# Side-chain substitutions in a minibinder against an ssDNA binding protein

The target was a single-stranded DNA (ssDNA) binding protein.

Target sequence: MTNNNEPIENTEQTENARMDNRRFICTVDNRTFEGKRAIVNARNSAKSLNSYGEGKRLDVVGAYTAPAVRPQTGQPCTNVYLFTADGDTYFSQSEGINRSILDIVDMFPDMNAENGGIPVVVNSTALGGGKSIKSLQIL

Starting minibinder: MTEFEKEYVKEMIEALKLAKKVTAKLFENGKITYEEYEKKYNFAKYQQEKYKRYQRGEITLDELRA

Modelled complex:
Amino acid sequence: MTNNNEPIENTEQTENARMDNRRFICTVDNRTFEGKRAIVNARNSAKSLNSYGEGKRLDVVGAYTAPAVRPQTGQPCTNVYLFTADGDTYFSQSEGINRSILDIVDMFPDMNAENGGIPVVVNSTALGGGKSIKSLQIL
Amino acid sequence: MTEFEKEYVKEMIEALKLAKKVTAKLFENGKITYEEYEKKYNFAKYQQEKYKRYQRGEITLDELRA
């Protein structure tokens, strides 16, 4: 007997799905002490990318993503950590930054501290109505 | 699963648990409607069970990502 009251899970999930389950990255070797240290230090002491000036150069040598929740909405999101050539680590919860770094890692899988990484700037594009998106623009 | 993937999945399950708690708090504090609460809570619950099934080997990565 087919139950007409059973949940219609797949059709309802498309309208509410804001989480991208298909991509997550870690450019450090998390099996080594050095990679684990980089991840732990990033989580504990990364600087907010929001405080970094737009148009200022960052030399990204690696990236790491971790699950998070936006406290104001309860929405699942992604913490993106950027490792930079100057030894600092920056973080963002921006979807635009996340998409940018996923593309960069896919196109430049060999970026690292020894080759100086990929030079980027934070860019913000207005969408109208007081909305904007952020991205990483390769220099 | 790789070591990074195991840790990511574990953290995702915990993040989705937190999403349920935050959503419930928003409803209790009058910040969202019951309809918004039910929608967000059930989404987080569904996704959490999906990640738990993946962690247990019951579904594939492609099925998780679908």

All structures and outcomes here came from computation, so they describe predicted interfaces and not measured affinities.

Step 1. Changing binder residues Glu3 to Lys and Leu64 to Trp gave a variant predicted to bind much more weakly than the starting design. It could not be placed on the target with confidence. Glu3 had only grazed target Asn30 and Arg31, and Leu64 had made no lasting contact, so the old contacts did not explain the result.

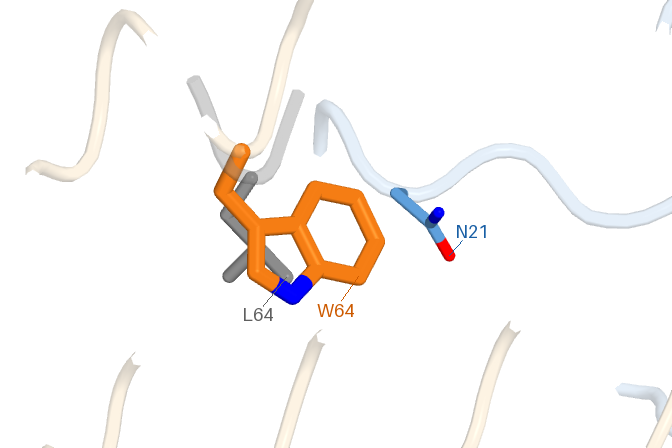
Leu64 to Trp near target Asn21, with the variant overlaid on the earlier pose, the old side chain gray, the new one orange and target residues blue. Only one of the repeated predictions is pictured each time, with dashes for its possible hydrogen bonds; a bond that most other predictions lack is treated as absent in the text.

Step 2. Ala19 to Ser and Tyr51 to Trp were together predicted to stabilize the complex. Ser19, in the binder's first helix, kept alanine's packing against target Val69 and Pro76 and added a hydrogen bond to the target backbone at Gly74. In the second helix, Trp51 rested on target Phe24, whereas tyrosine had only brushed target Met19. Either gain could have helped, and both substitutions were carried forward.

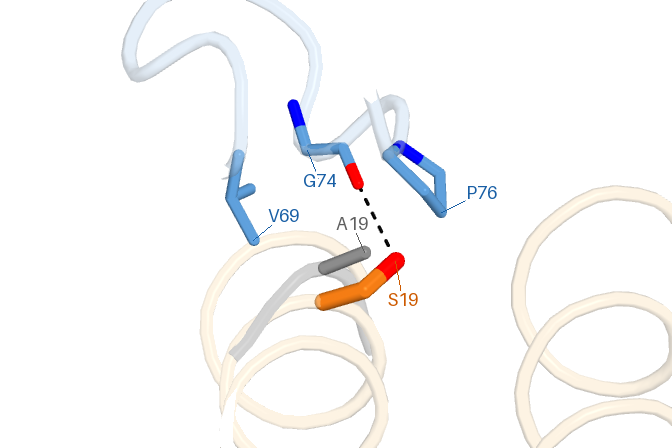
Ala19 to Ser, with target Val69, Gly74 and Pro76.

Step 3. With Tyr8 to Phe and Leu26 to Glu, the binder was predicted to bind more weakly than the best design so far. Phe8 retained tyrosine's contacts with target Phe24 and Thr65 through Pro67. Glu26, however, largely gave up leucine's packing on target Thr73, and nearby binder Ser19 lost its packing too. A charge may have suited this end of the helix poorly.

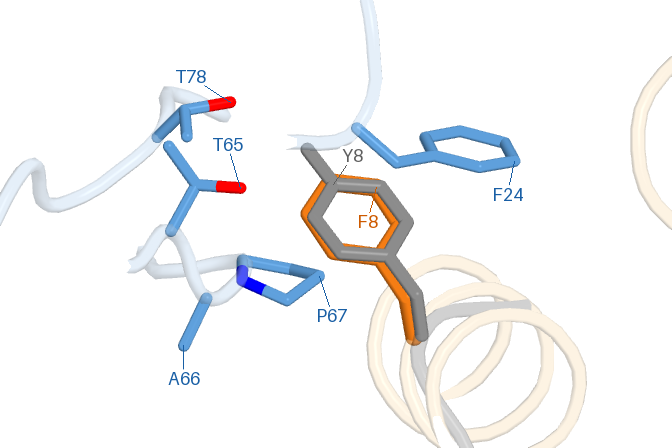
Tyr8 to Phe, with target Phe24, Thr65, Ala66, Pro67 and Thr78.

Step 4. The pair Ala15 to Asn and Gln47 to Ala was predicted to destabilize the complex. Asn15 reached beyond target Pro67 to Ala68 and Val69, while Ala47 lost a marginal contact with target Met19. Burying a polar amide against nonpolar residues may have cost more than the added contact returned.

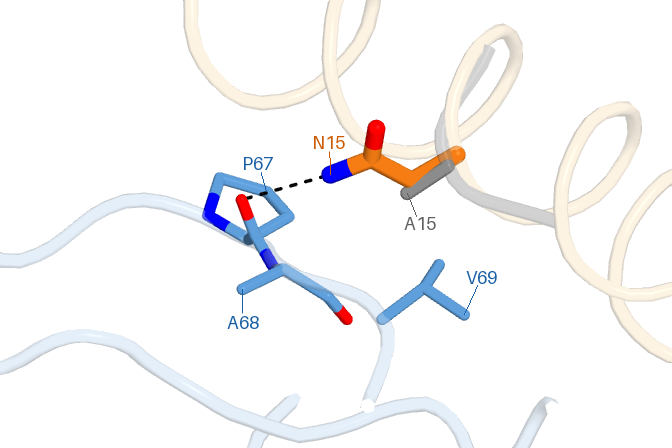
Ala15 to Asn, with target Pro67, Ala68 and Val69.

Step 5. Glu11 to Asp, combined with Met12 to Gly, was predicted to weaken binding. Asp11 preserved the salt bridge to target Arg43, but Gly12 could not replace methionine's packing on target Met19 and Pro67. Glycine was the likelier cause, since it both removes a hydrophobic side chain and tends to loosen a helix.

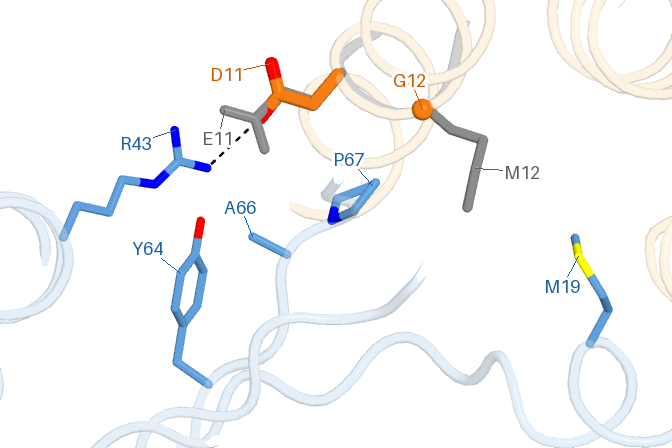
Glu11 to Asp and Met12 to Gly, with target Met19, Arg43 and Pro67.

Step 6. After Ala15 to Phe and Arg65 to His, the binder was predicted to bind far more weakly, and its position became uncertain. Ala15 had lain against target Pro67, where a ring may have been too bulky. The accompanying substitution, in the third helix, removed an arginine that had leaned on target Arg23.

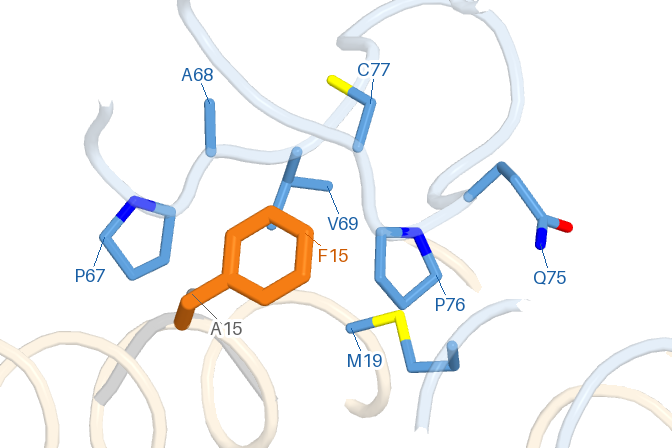
Ala15 to Phe overlaid on the earlier pose, with target Met19, Pro67, Val69 and Pro76.

Step 7. Glu5 to Asp and Tyr8 to His were predicted to destabilize the complex severely. No reliable binding arrangement emerged. Both original residues had contacted target Phe24, and Tyr8 had also covered the target strand from Thr65 to Pro67. Histidine may have been too polar for this patch, and aspartate favors helices less than glutamate does.

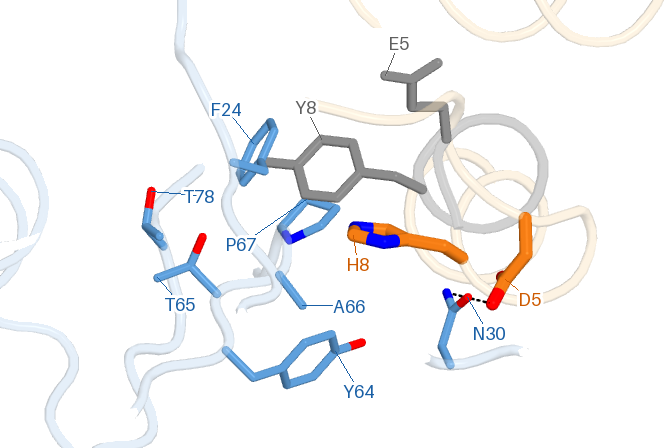
Tyr8 to His and Glu5 to Asp, with target Phe24, Thr65, Ala66 and Pro67.

Step 8. The variant carrying Glu5 to Ser and Leu16 to Ile was predicted to bind much more weakly. The model could not settle on how it docked. Glu5 had lain on target Phe24 and Leu16 on target Pro76. Isoleucine branches closer to the backbone than leucine and may have fitted poorly, although the two effects could not be separated.

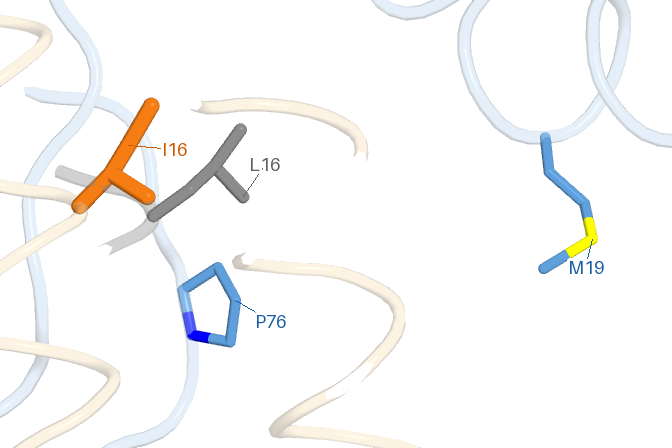
Leu16 to Ile, with target Met19 and Pro76.

Step 9. With Tyr8 to Met and Tyr46 to Arg, the binder was predicted to bind more tightly. Met8 kept target Phe24 and Ala66, exchanging Thr65 and Pro67 for Tyr64, and binder Ala15 gained target Ala68. Neither residue at binder position 46 made a steady contact. Flexible methionine may have let the helix settle differently, even though binder Glu5 and Trp51 left target Phe24. Both substitutions joined the best design so far.

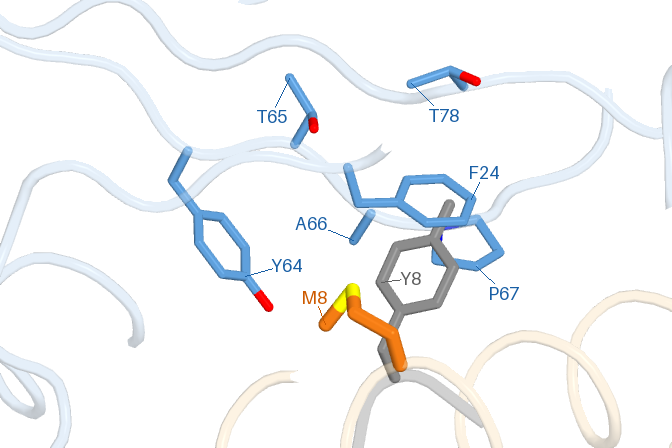
Tyr8 to Met, with target Phe24, Tyr64, Ala66 and Pro67.

Step 10. Glu11 to Gln together with Lys39 to Glu was predicted to stabilize the complex. Gln11 stayed on target Pro67 but surrendered the salt bridge to target Arg43. Glu39 formed a salt bridge with target Arg18, where lysine had made no steady contact, and binder Phe43 gained packing on the same arginine. The charge reversal plausibly helped seat the second helix. Both substitutions were kept.

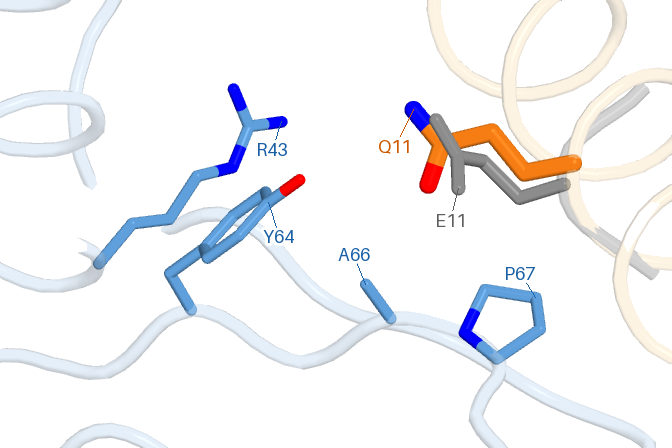
Glu11 to Gln, with target Arg43 and Pro67.

Step 11. Leu16 to Ile and Phe43 to Leu were predicted to loosen binding relative to this new best design. Ile16 lost contact with target Pro76. Leu43 merely skimmed target Asn16, whereas phenylalanine had lain across target Glu15, Arg18 and Met19, and the salt bridge from binder Glu39 disappeared. Keeping both positions hydrophobic was apparently not enough.

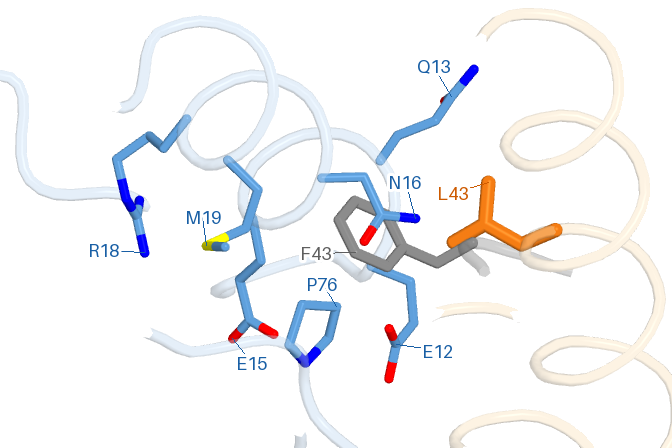
Phe43 to Leu, with target Glu15, Asn16, Arg18 and Met19.

Step 12. Introducing Gln11 to Asn and Arg65 to Gln was predicted to destabilize the complex. Asn11 still touched target Pro67, and binder position 65 traded its backbone hydrogen bond with target Asn16 for a hydrogen bond to target Asn21. Binder Glu39 and Phe43 both lost target Arg18, an indirect change that may have mattered more.

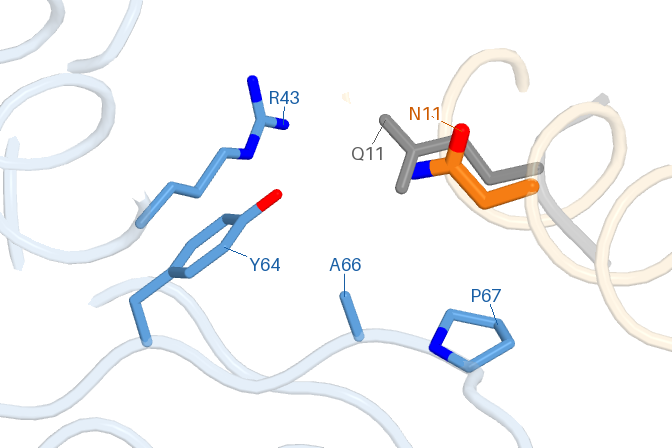
Gln11 to Asn, with target Arg43 and Pro67.

Step 13. Met8 to Phe with Phe43 to Ser produced a binder predicted to bind far more weakly. Phe8 added contacts with target Thr65 and Pro67, but small, polar Ser43 held nothing steadily. The binder shifted, pulling its Met12 off target Met19 and Phe24, which suggested that the ring at position 43 had helped fix its orientation.

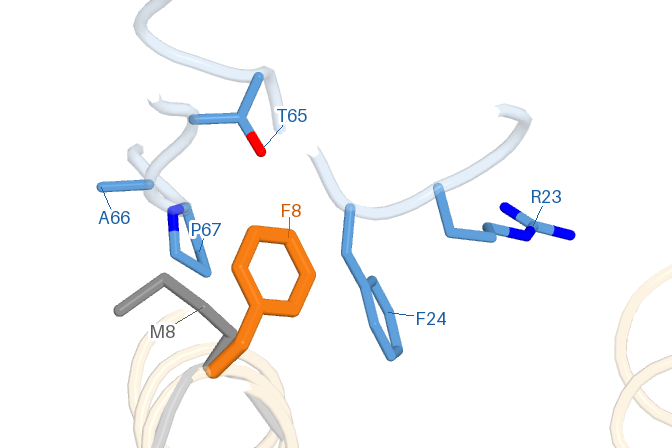
Met8 to Phe, with the old binder overlaid on the new pose beside target Phe24, Thr65, Ala66 and Pro67.

Step 14. Ala15 to Tyr and Phe43 to Gly were predicted to destabilize the complex greatly. Tyr15 spread onto target Met19, Val69 and Pro76, while Gly43 lost phenylalanine's packing. The binder moved, and its Met8, Leu16 and Ser19 each lost a contact. The larger residue at position 15 may have displaced its neighbors from the target.

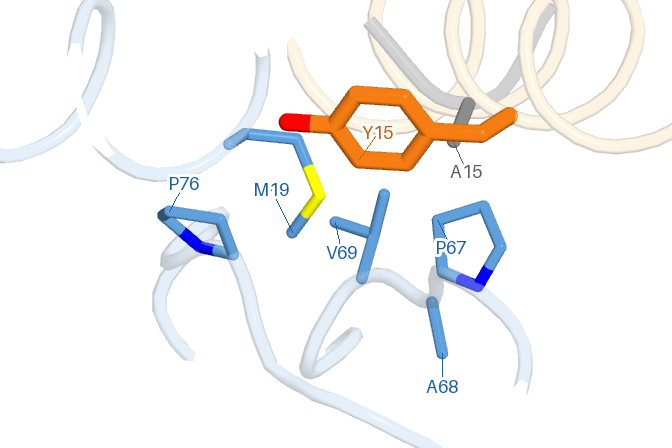
Ala15 to Tyr, with target Met19, Pro67, Ala68, Val69 and Pro76.

Step 15. With Met8 to Tyr and Phe43 to Tyr, the design was predicted to bind much more weakly. Tyr8 regained its earlier contacts, but Tyr43 left target Glu15, Arg18 and Met19 and only grazed target Pro76. The Glu39 salt bridge broke again. Because the binder had previously accommodated Tyr8, the added hydroxyl at position 43 was the stronger suspect.

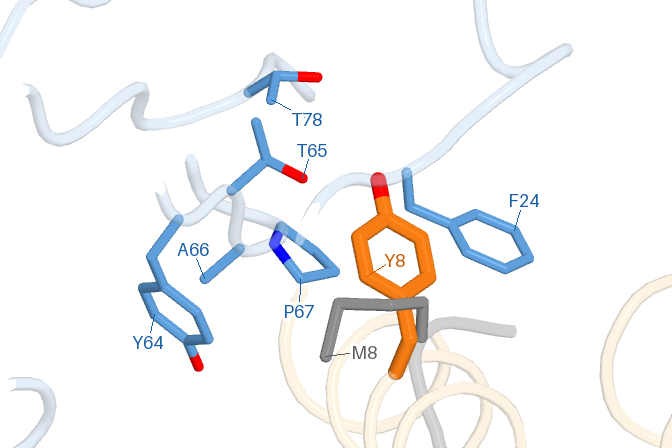
Met8 to Tyr, with target Phe24, Thr65, Ala66 and Pro67.

Step 16. The combination of Met8 to Phe and Trp51 to Tyr was predicted to destabilize the complex sharply. Phe8 exchanged target Ala66 for Pro67, and Tyr51 lost tryptophan's packing on target Arg22. Binder Phe4 also lost target Ile25, and binder Met12 lost target Phe24, hinting that a ring at position 8 disturbed the adjacent helical turns.

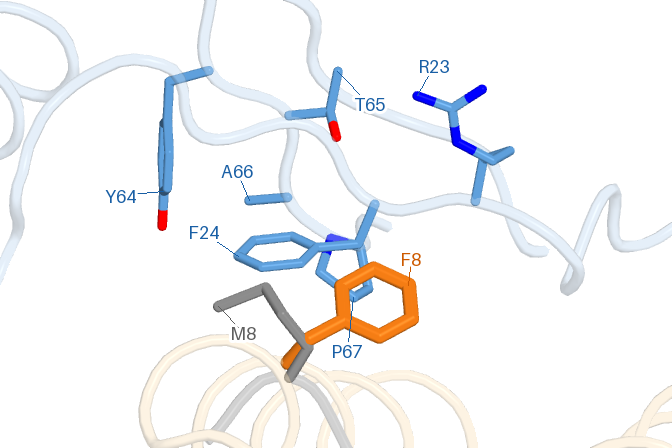
Met8 to Phe, with target Phe24, Ala66 and Pro67.

Step 17. Phe4 to Asn and Phe43 to Leu yielded a variant predicted to bind far more weakly. Phe4 had nestled among target Phe24, Ile25, Cys26 and Tyr64, whereas Asn4 offered only a hydrogen bond to target Asn30. Leu43 moved to target Asn16, and the whole binder shifted. The new polar contact seemed a poor substitute for aromatic packing.

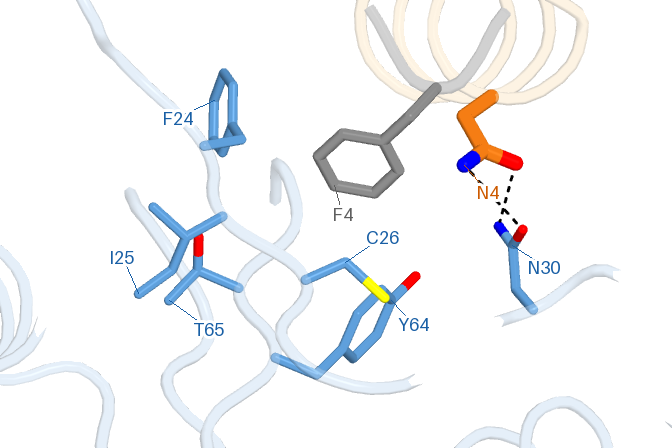
Phe4 to Asn, with target Phe24, Ile25, Cys26, Asn30 and Tyr64.

Step 18. Met8 to Phe, paired with Lys40 to Tyr, was predicted to weaken binding. Tyr40 lay against target Gln75 but gave up lysine's hydrogen bond to the target backbone at Thr73. With Phe8 present, binder Met12 once more lost target Phe24. Either loss could have contributed.

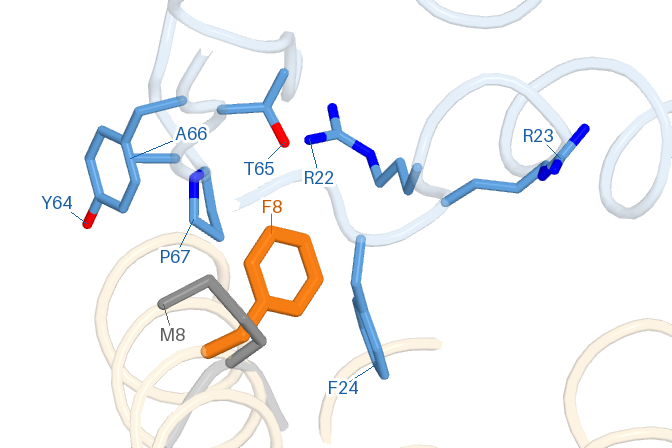
Met8 to Phe, with target Phe24, Tyr64, Ala66 and Pro67.

Step 19. Phe4 to Val and Ala66 to Thr were predicted to destabilize the complex. Thr66, at the binder's C terminus, preserved the backbone hydrogen bond with target Asn16. Val4 made only glancing contact with target Cys26 and Asn30, so it was probably too small to fill the site that phenylalanine had occupied.

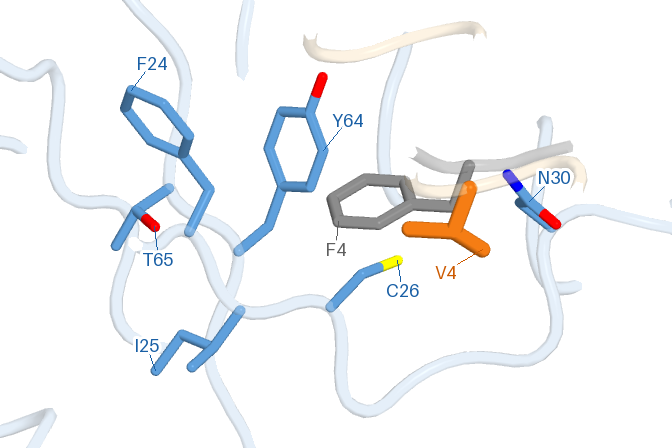
Phe4 to Val, with target Phe24, Ile25, Cys26, Asn30 and Tyr64.

The best design overall came from step 10 and was predicted to bind much more tightly than the starting design, with a confidently modelled interface. It carried Tyr8 to Met, Glu11 to Gln, Ala19 to Ser, Lys39 to Glu, Tyr46 to Arg and Tyr51 to Trp.

Final minibinder: MTEFEKEMVKQMIEALKLSKKVTAKLFENGKITYEEYEEKYNFAKRQQEKWKRYQRGEITLDELRA

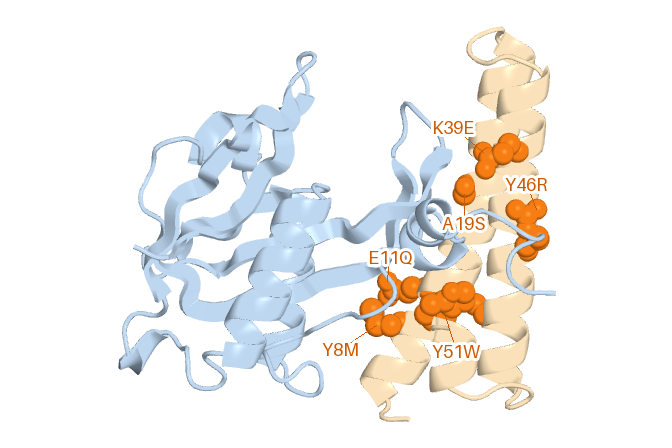
The final complex, with the target pale blue, the binder pale orange and the side chains that differ from the start as orange spheres.

For this target, the predictions favored a largely nonpolar face on the binder's first helix. It offered an aromatic Phe4 to the patch around target Phe24 and Tyr64, flexible Met8 and Met12 beside target Phe24, a small Ala15 against target Pro67, and Leu16 and Leu26 against target Pro76 and Thr73. Binder Gln11 also lay on target Pro67, while Ser19 and Lys40 supplied hydrogen bonds to the target backbone at Gly74 and Thr73.

On the second helix, the predictions favored Phe43 across target Glu15, Arg18 and Met19, and a broad Trp51 against target Arg22. Complementary charges flanked Phe43, with binder Glu39 pairing with target Arg18 and, in the final model, binder Arg46 with target Glu15.

The predictions disfavored shrinking Phe4, replacing Phe43 even with tyrosine, enlarging Ala15, placing glycine at 12 or isoleucine at 16, and returning a ring to position 8 once methionine was in place. Because substitutions were always made in pairs, these preferences remained inferences, best supported where the same position gave the same outcome with different partners.